# Mutations in an antibody Fv designed against transmembrane protein 256

A glutamate on a short loop between two helices marked the site on transmembrane protein 256, and both chains of the starting antibody Fv reached it. All structures and binding effects described here were inferred by computation, and none was observed experimentally.

Target sequence: MNAASLVQRVAGISGALAVAAGAYGAHGFRRSEASDYQRELFDTANKYHFYHSLALLGAARCRKPALAGVILLTGMGCFCGPLYHQPLTNDPSFSKLAPIGGSLLIVGWAAMAL

Starting Fv: VH: QVQLVQSGAEVKKPGSSVKVSCKASGGSFSTDYYSWVRQAPGQGLEYLGWILASVGVTKYNEKFKGRVTITADKSTSTAYMELSSLRSEDTAVYYCARTTFIPIADHSKDYWGQGTMVTVSS VL: DVVMTQSPLSLPVTLGQPASISCRSSQSLTDDDGDSWLYWFQQRPGQSPRRLIYKTEPDDSGVPDRFSGSGSGTDFTLKISRVEAEDVGVYYCMQGLQEIRTFGQGTKLEIK

The predicted pose of the binder on its target:
């Protein structure tokens, strides 16, 4: 399986997971006593999860799909992961990864132009 | 076992400030909400605000905004509430309450300190 | 702000008899998913408040089965099926819909 095909498959799986997380956010999570702060974190995580699942579809068609795909995927994990984790568990231990993830997402978008 | 121990009773003059402490033992201080609620003599309960100790995020009742400051010190597992510009109507028992909940498990527990009497008189 | 109104404010009850406390809110506490964000607290004489009812259902933490909550929308009820001597105290309803909670005036339960 070539890199472009793999990136497209991962994008599809990531997008499906973003829909599932959004459904949980709208129903299961909203029933909790989470603060508006935590609800905003979850919504931001879910929004960026969707954005960059779509970006992965585009990365599958760029000149260097493996490079852009890996950078975007790593950025998504570092950014969205902590933003999902904190509101679900009240544990901010991984919050420092979010700025790193954000930087990787910027670089990943730029890599699609190469 | 979770315990919340508050600082002792205080007598204050109008116009001064008071800072009440709430020391938590047991559980994880940094992963919980700490709320402040007061009860004037013979009166009901009134909510002041809360802090999420892990990140320092706060929310204040608009009635007290500008006079109430809620802080947390993770190193001592202690939450604080400071009320400034004290008036006689601020005479009350001040309670801290810890809410531990796990959103994904839909589980919530609530713990209260013993209360701190603050008396404002000239 | 959500205004919470309790009745009665004073409730003398004979031991072993049922008791019922009403709480009304100025706006609906029931969300689109059907959850009602209404809580009940007990404050025994000289003690701190204790949560009895979590979102209209008994709290998991050792609340006796004789306590139950009911209601939806703007009207809620705390029921004690058989009042015991240890139930003396003040009962407060509280809304959890807004991050800054508001309480009812309290209902003092006494044994007559």

Binder residues carry VH or VL, and all others belong to the target. Numbering runs sequentially along each chain and follows no antibody scheme. Initially the glutamate, Glu33, hydrogen-bonded to VH Ser108 and VL Tyr39. VL also met His27, Arg31 and Asp36, while VH covered Ser35, Tyr37 and a second segment around Leu88 and Asn90.

1. VH Thr99Phe/Pro103Trp enlarged two CDR-H3 residues. The threonine had grazed Glu33, and the proline had rested against Phe29 and Leu88. The pair was predicted to weaken binding, so the starting Fv remained the working design. The mutant could not be placed reliably, leaving crowding by the aromatic rings as only a possible explanation.

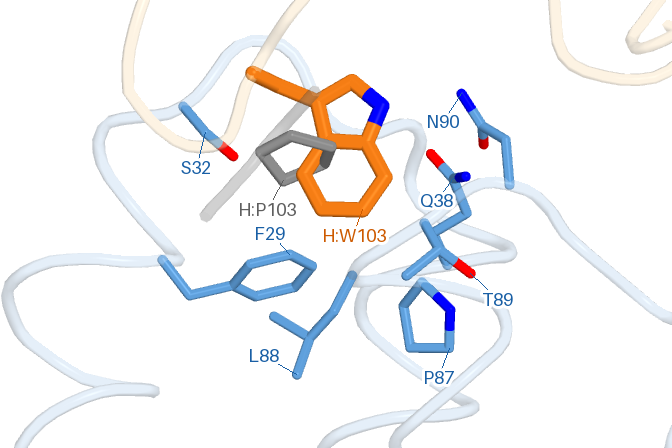
VH Pro103Trp near Phe29 and Leu88, with the old side chain in gray, the new one in orange and target residues in blue. In every panel, a dashed line is a polar contact in that particular model; a bond that most other predictions lack is treated as absent in the text.

2. VH Tyr33Met/Ile102Leu came with VL Asp35Asn. The tyrosine had hydrogen-bonded to Ser35 and Gln38, the isoleucine had brushed Leu88, and the aspartate had formed a salt bridge with Arg31. This mutant was a far poorer predicted binder and was dropped. No dependable complex emerged, although removing both a hydrogen-bonding ring and a paired charge was plausibly costly.

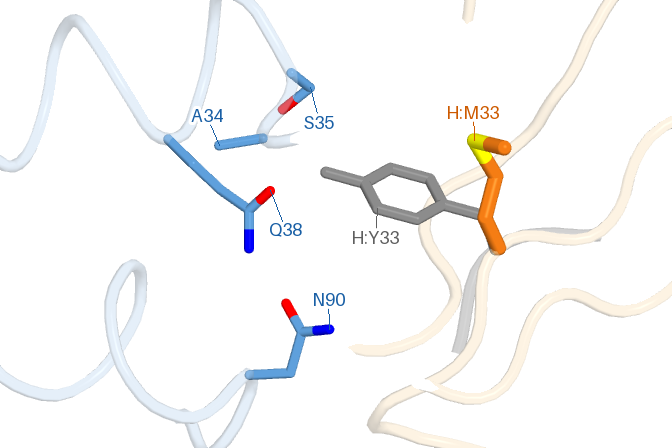
VH Tyr33Met, overlaid on the earlier design's pose, near Ser35 and Gln38.

3. VH Thr31Ser/Asp110Leu changed a CDR-H1 threonine that lay against Asn90 and bonded to it through the backbone, along with a CDR-H3 aspartate lacking steady target contact. The combination was computed to be favorable and became the working design. The serine kept the backbone bond without the packing, and the leucine made no lasting contact, so the interface did not explain the gain.

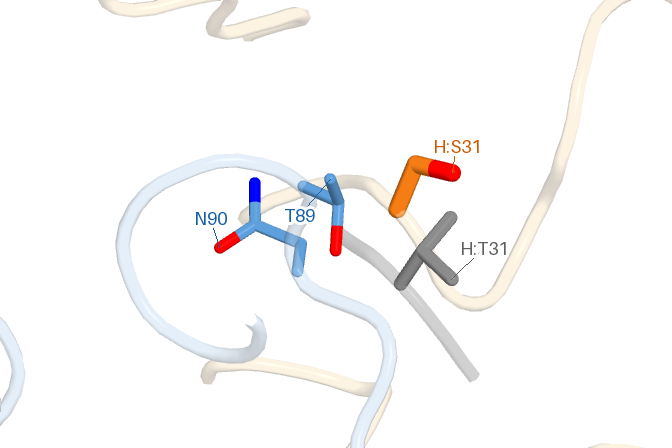
VH Thr31Ser beside Thr89 and Asn90.

4. VH Leu52Asn/Phe101Asn/Ile104Asp made three hydrophobic positions polar. The CDR-H2 leucine had contacted Tyr37 and Gln38. In CDR-H3, the phenylalanine had covered Ser32 through Ala34 and the isoleucine had just reached Tyr24. The mutations were predicted to be severely damaging and were discarded. The binding geometry was uncertain, but lost nonpolar packing and the cost of burying polar groups may have contributed.

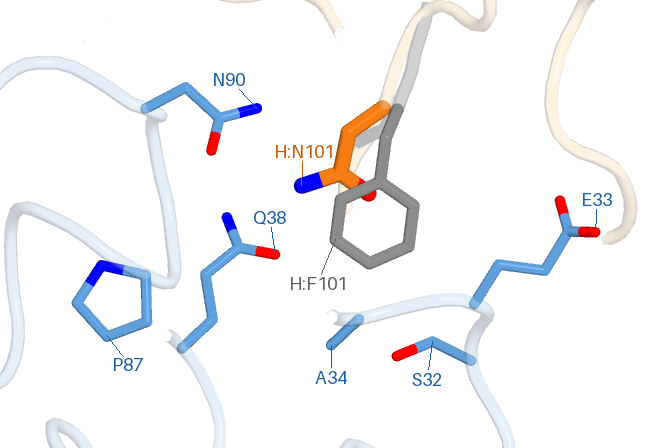
VH Phe101Asn, overlaid on the earlier design's pose, near Ser32, Glu33 and Ala34.

5. VH His107Arg and VL Ser36Lys put positive charges in CDR-H3 and CDR-L1, where neither old residue had steadily touched the target. They were predicted to be tolerated without benefit, and the working design stood. Neither new side chain found a partner, which probably explained the neutral result, although VL Trp37 lost its packing against Glu33.

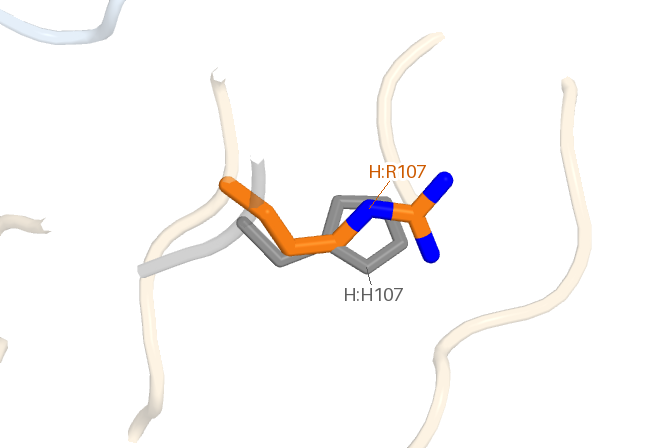
VH His107Arg, with no target residue close enough to be drawn.

6. VL Asp33Ser/Ser36Lys paired the same lysine with replacement of a CDR-L1 aspartate that had hydrogen-bonded to His27 and leaned on Arg31. Predicted binding was essentially unchanged, and neither mutation was kept. The new serine only skimmed Arg31 and the lysine remained unengaged, suggesting that the His27 bond was dispensable.

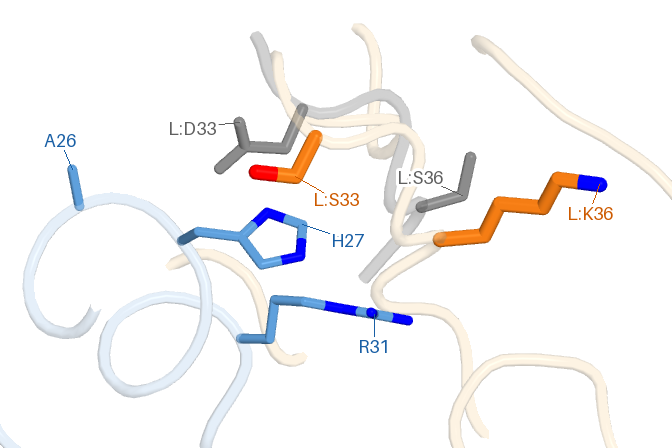
VL Asp33Ser/Ser36Lys with Ala26, His27 and Arg31.

7. VH Val57Pro/Phe101Gly/Ile102Thr altered a CDR-H2 valine touching Tyr37, the phenylalanine over Ser32 through Ala34, and an isoleucine then without a steady partner. Together the mutations were predicted to strengthen binding, and all were carried forward. The proline still met Tyr37, the glycine grazed Asn90, and the threonine bonded to the Leu88 backbone while contacting Thr89 and Asn90. CDR-H2 gained contacts with Gln86 and Asn90, though VH Tyr33 lost its bond to Gln38. Removing the ring may have let VH settle toward the second segment, but no mutation was tested alone.

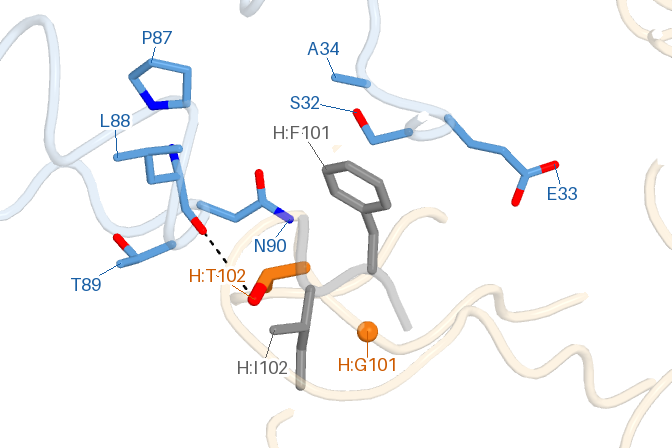
VH Phe101Gly/Ile102Thr with Ser32 through Ala34 and Pro87 through Asn90.

8. VH Ser108Ala removed a CDR-H3 hydroxyl that had hydrogen-bonded to Glu33. This single mutation was predicted to be advantageous and joined the working design. The alanine touched Glu33 only lightly, while the framework residue VL Tyr54 gained a hydrogen bond to it. VH Thr58 reached Ser35, although VH Tyr33 lost its bond to that side chain and VH Val55 left Tyr37 and Gln86. The glutamate apparently exchanged one donor for another, perhaps with better geometry.

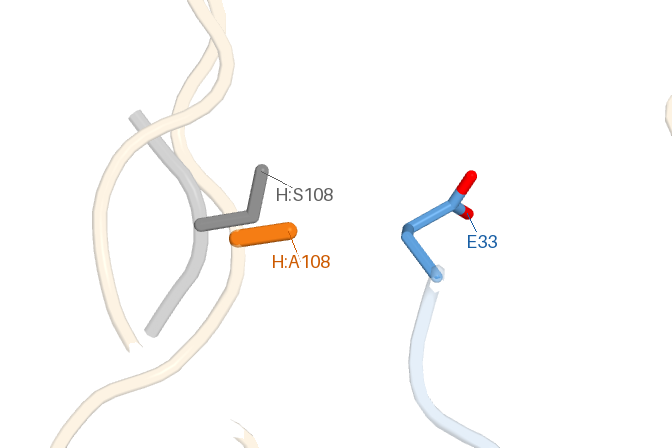
VH Ser108Ala beside Glu33.

9. VH Ser31Thr/Val55Asp was combined with VL Trp37Phe. The serine's backbone had bonded to Asn90, the valine had touched Pro92, and the CDR-L1 tryptophan had lain against Arg31. The set was computed to be strongly unfavorable and was not adopted. The threonine regained packing on Asn90, but the aspartate had no steady partner, the phenylalanine merely brushed Arg30, and VH Tyr33 lost its bond to the Ser35 backbone. Lost packing at Pro92 and Arg31 was a likely contributor.

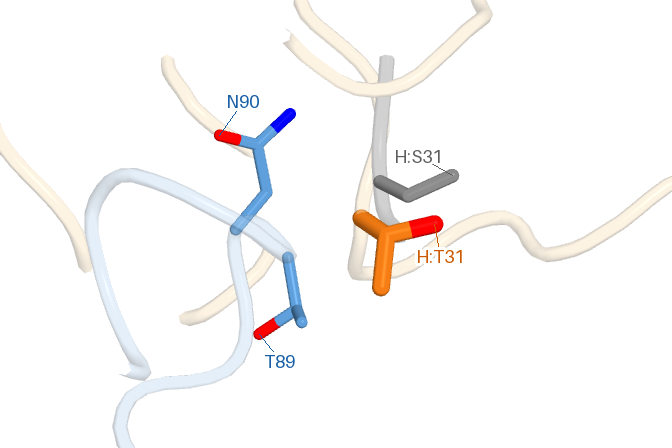
VH Ser31Thr beside Thr89 and Asn90.

10. VH Ser54Gly/Thr58Tyr changed two CDR-H2 residues. The serine had bonded to the Asn90 backbone and contacted Pro92, and the threonine had met Ser35. The result was a poorer predicted binder, leaving the working design as it was. The glycine scarcely reached Pro92, the tyrosine made no steady contact, and Glu33 lost its bond to VL Tyr54 and its salt bridge with VL Arg101. These losses probably outweighed contacts recovered at Ser35, Tyr37 and Gln86.

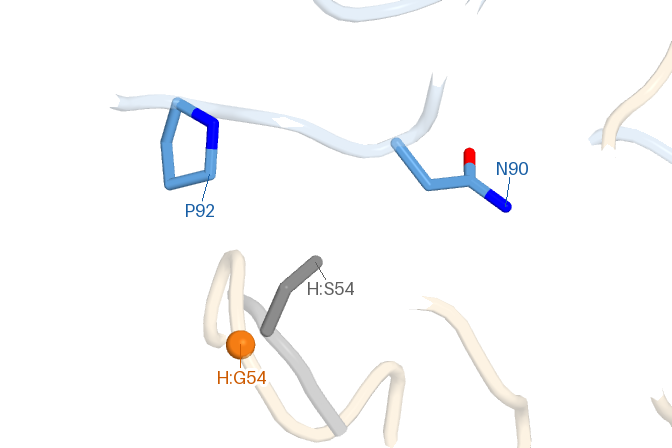
VH Ser54Gly near Asn90 and Pro92.

11. VH Thr102Ile/His107Arg reverted a threonine that had contacted Thr89 and Asn90, and again replaced the unengaged histidine. The pair was predicted to strengthen binding and was retained. The isoleucine rested on Thr89, VH Ile104 gained packing against Tyr24, and the arginine had no steady partner. Improved nonpolar packing along CDR-H3 was a plausible cause, though an indirect effect of the arginine could not be excluded.

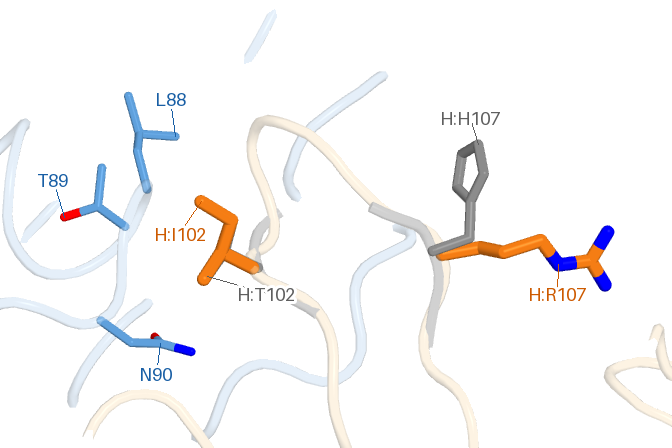
VH Thr102Ile/His107Arg with Leu88, Thr89 and Asn90.

12. VL Asp33Leu replaced the aspartate bonded to His27 with a hydrophobic side chain. Alone, it was predicted to weaken binding greatly, and it was set aside. The leucine contacted His27, Arg30 and Arg31 and made a backbone bond to Arg31, but the VL Arg101 salt bridge with Glu33 and the VH Ile104 contact with Tyr24 disappeared. Since serine had been tolerated here, a greasy group amid basic residues seemed a likelier cause than the missing His27 bond.

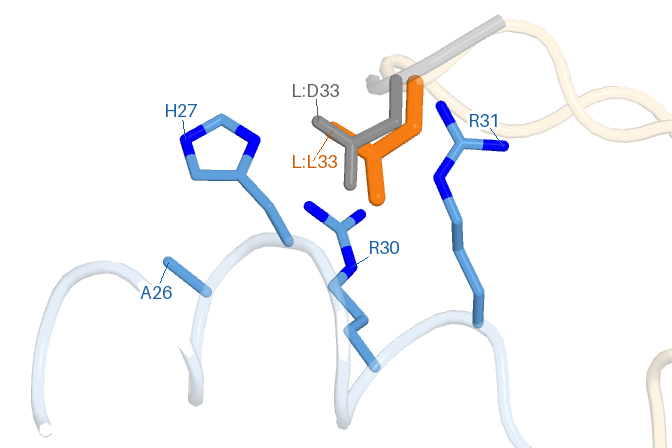
VL Asp33Leu near His27, Arg30 and Arg31.

13. VH Ser30Lys/Gly101Leu enlarged residues in CDR-H1 and CDR-H3 that had each grazed Asn90. The mutant was computed to be highly unfavorable and was not kept. The lysine reached Asp91 and the leucine covered Glu33 and Ala34, but VH Ile102 left Thr89 and VH Ile104 lost its backbone bond with Leu88. Bulk at VH position 101 may have lifted CDR-H3 off the second segment, consistent with mutant 7.

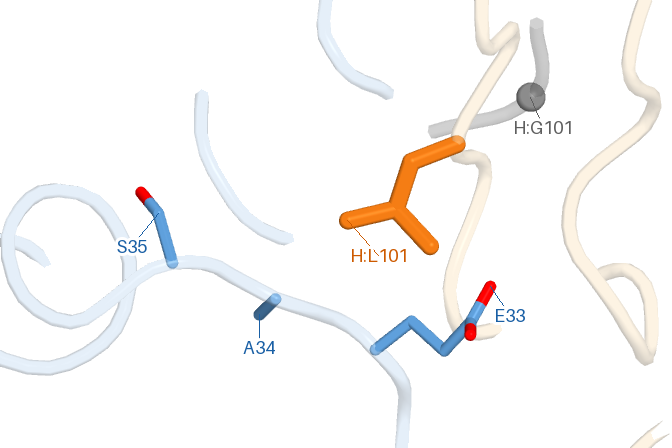
VH Gly101Leu near Glu33, Ala34 and Ser35, with the old binder overlaid on the new pose.

14. VH Tyr33Trp/Ser54Thr accompanied VL Glu99Asp in CDR-L3. The old residues had hydrogen-bonded to the backbones of Ser35, Asn90 and Asp36, respectively. Though chemically conservative, the set was predicted to be very damaging and was rejected. The aspartate kept the glutamate's contacts, including its closeness to the like-charged Asp36. The tryptophan touched Ser35 without bonding and the threonine lost steady contact, so the VH mutations were the likelier cause.

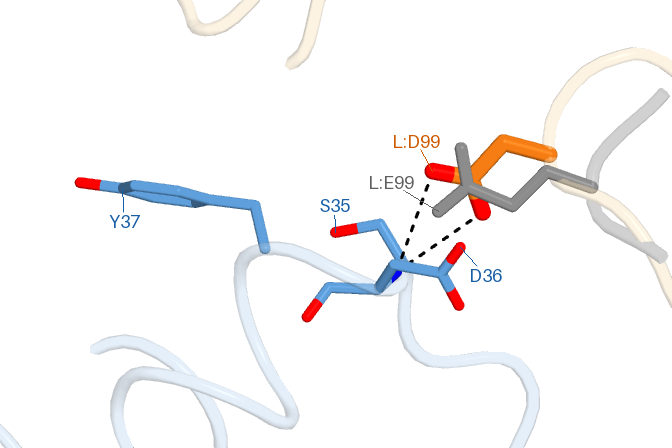
VL Glu99Asp near Ser35, Asp36 and Tyr37.

Mutant 11 was the best design overall, a far better predicted binder than the start, with a confidently modelled interface. It carried VH Thr31Ser/Val57Pro/Phe101Gly/His107Arg/Ser108Ala/Asp110Leu and an unchanged VL.

Final Fv: VH: QVQLVQSGAEVKKPGSSVKVSCKASGGSFSSDYYSWVRQAPGQGLEYLGWILASVGPTKYNEKFKGRVTITADKSTSTAYMELSSLRSEDTAVYYCARTTGIPIADRAKLYWGQGTMVTVSS VL: DVVMTQSPLSLPVTLGQPASISCRSSQSLTDDDGDSWLYWFQQRPGQSPRRLIYKTEPDDSGVPDRFSGSGSGTDFTLKISRVEAEDVGVYYCMQGLQEIRTFGQGTKLEIK

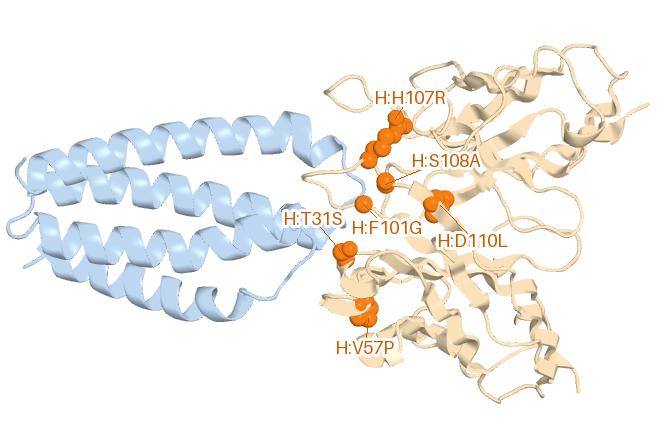
The final complex, with the target in pale blue, the binder in pale orange and side chains that differ from the start as orange spheres.

The predictions favored a binder that held both target segments. Around Glu33, this meant hydrogen bonds from VL Tyr39 and VL Tyr54, a positive charge from VL Arg101, and alanine over serine at VH position 108. Arg31 was met by acidic VL Asp35 and aromatic VL Trp37, and Ser35 by VH Tyr33, VH Trp50 and VH Thr58. On the second segment, the favored designs bonded to Asn90 through the VH Ser31 backbone and the small hydroxyl side chain of VH Ser54. Nonpolar VH Leu52, VH Val55 and VH Ile102 through Ile104 supplied packing, with glycine at VH position 101 apparently leaving them room.

The predictions clearly disfavored leucine at VL position 33, where aspartate or serine was acceptable. Less certainly, because the mutations came in groups, they argued against bulk at VH positions 101 and 103, charges in the nonpolar contacts, and replacement of the VH residues that bonded to the target's backbone.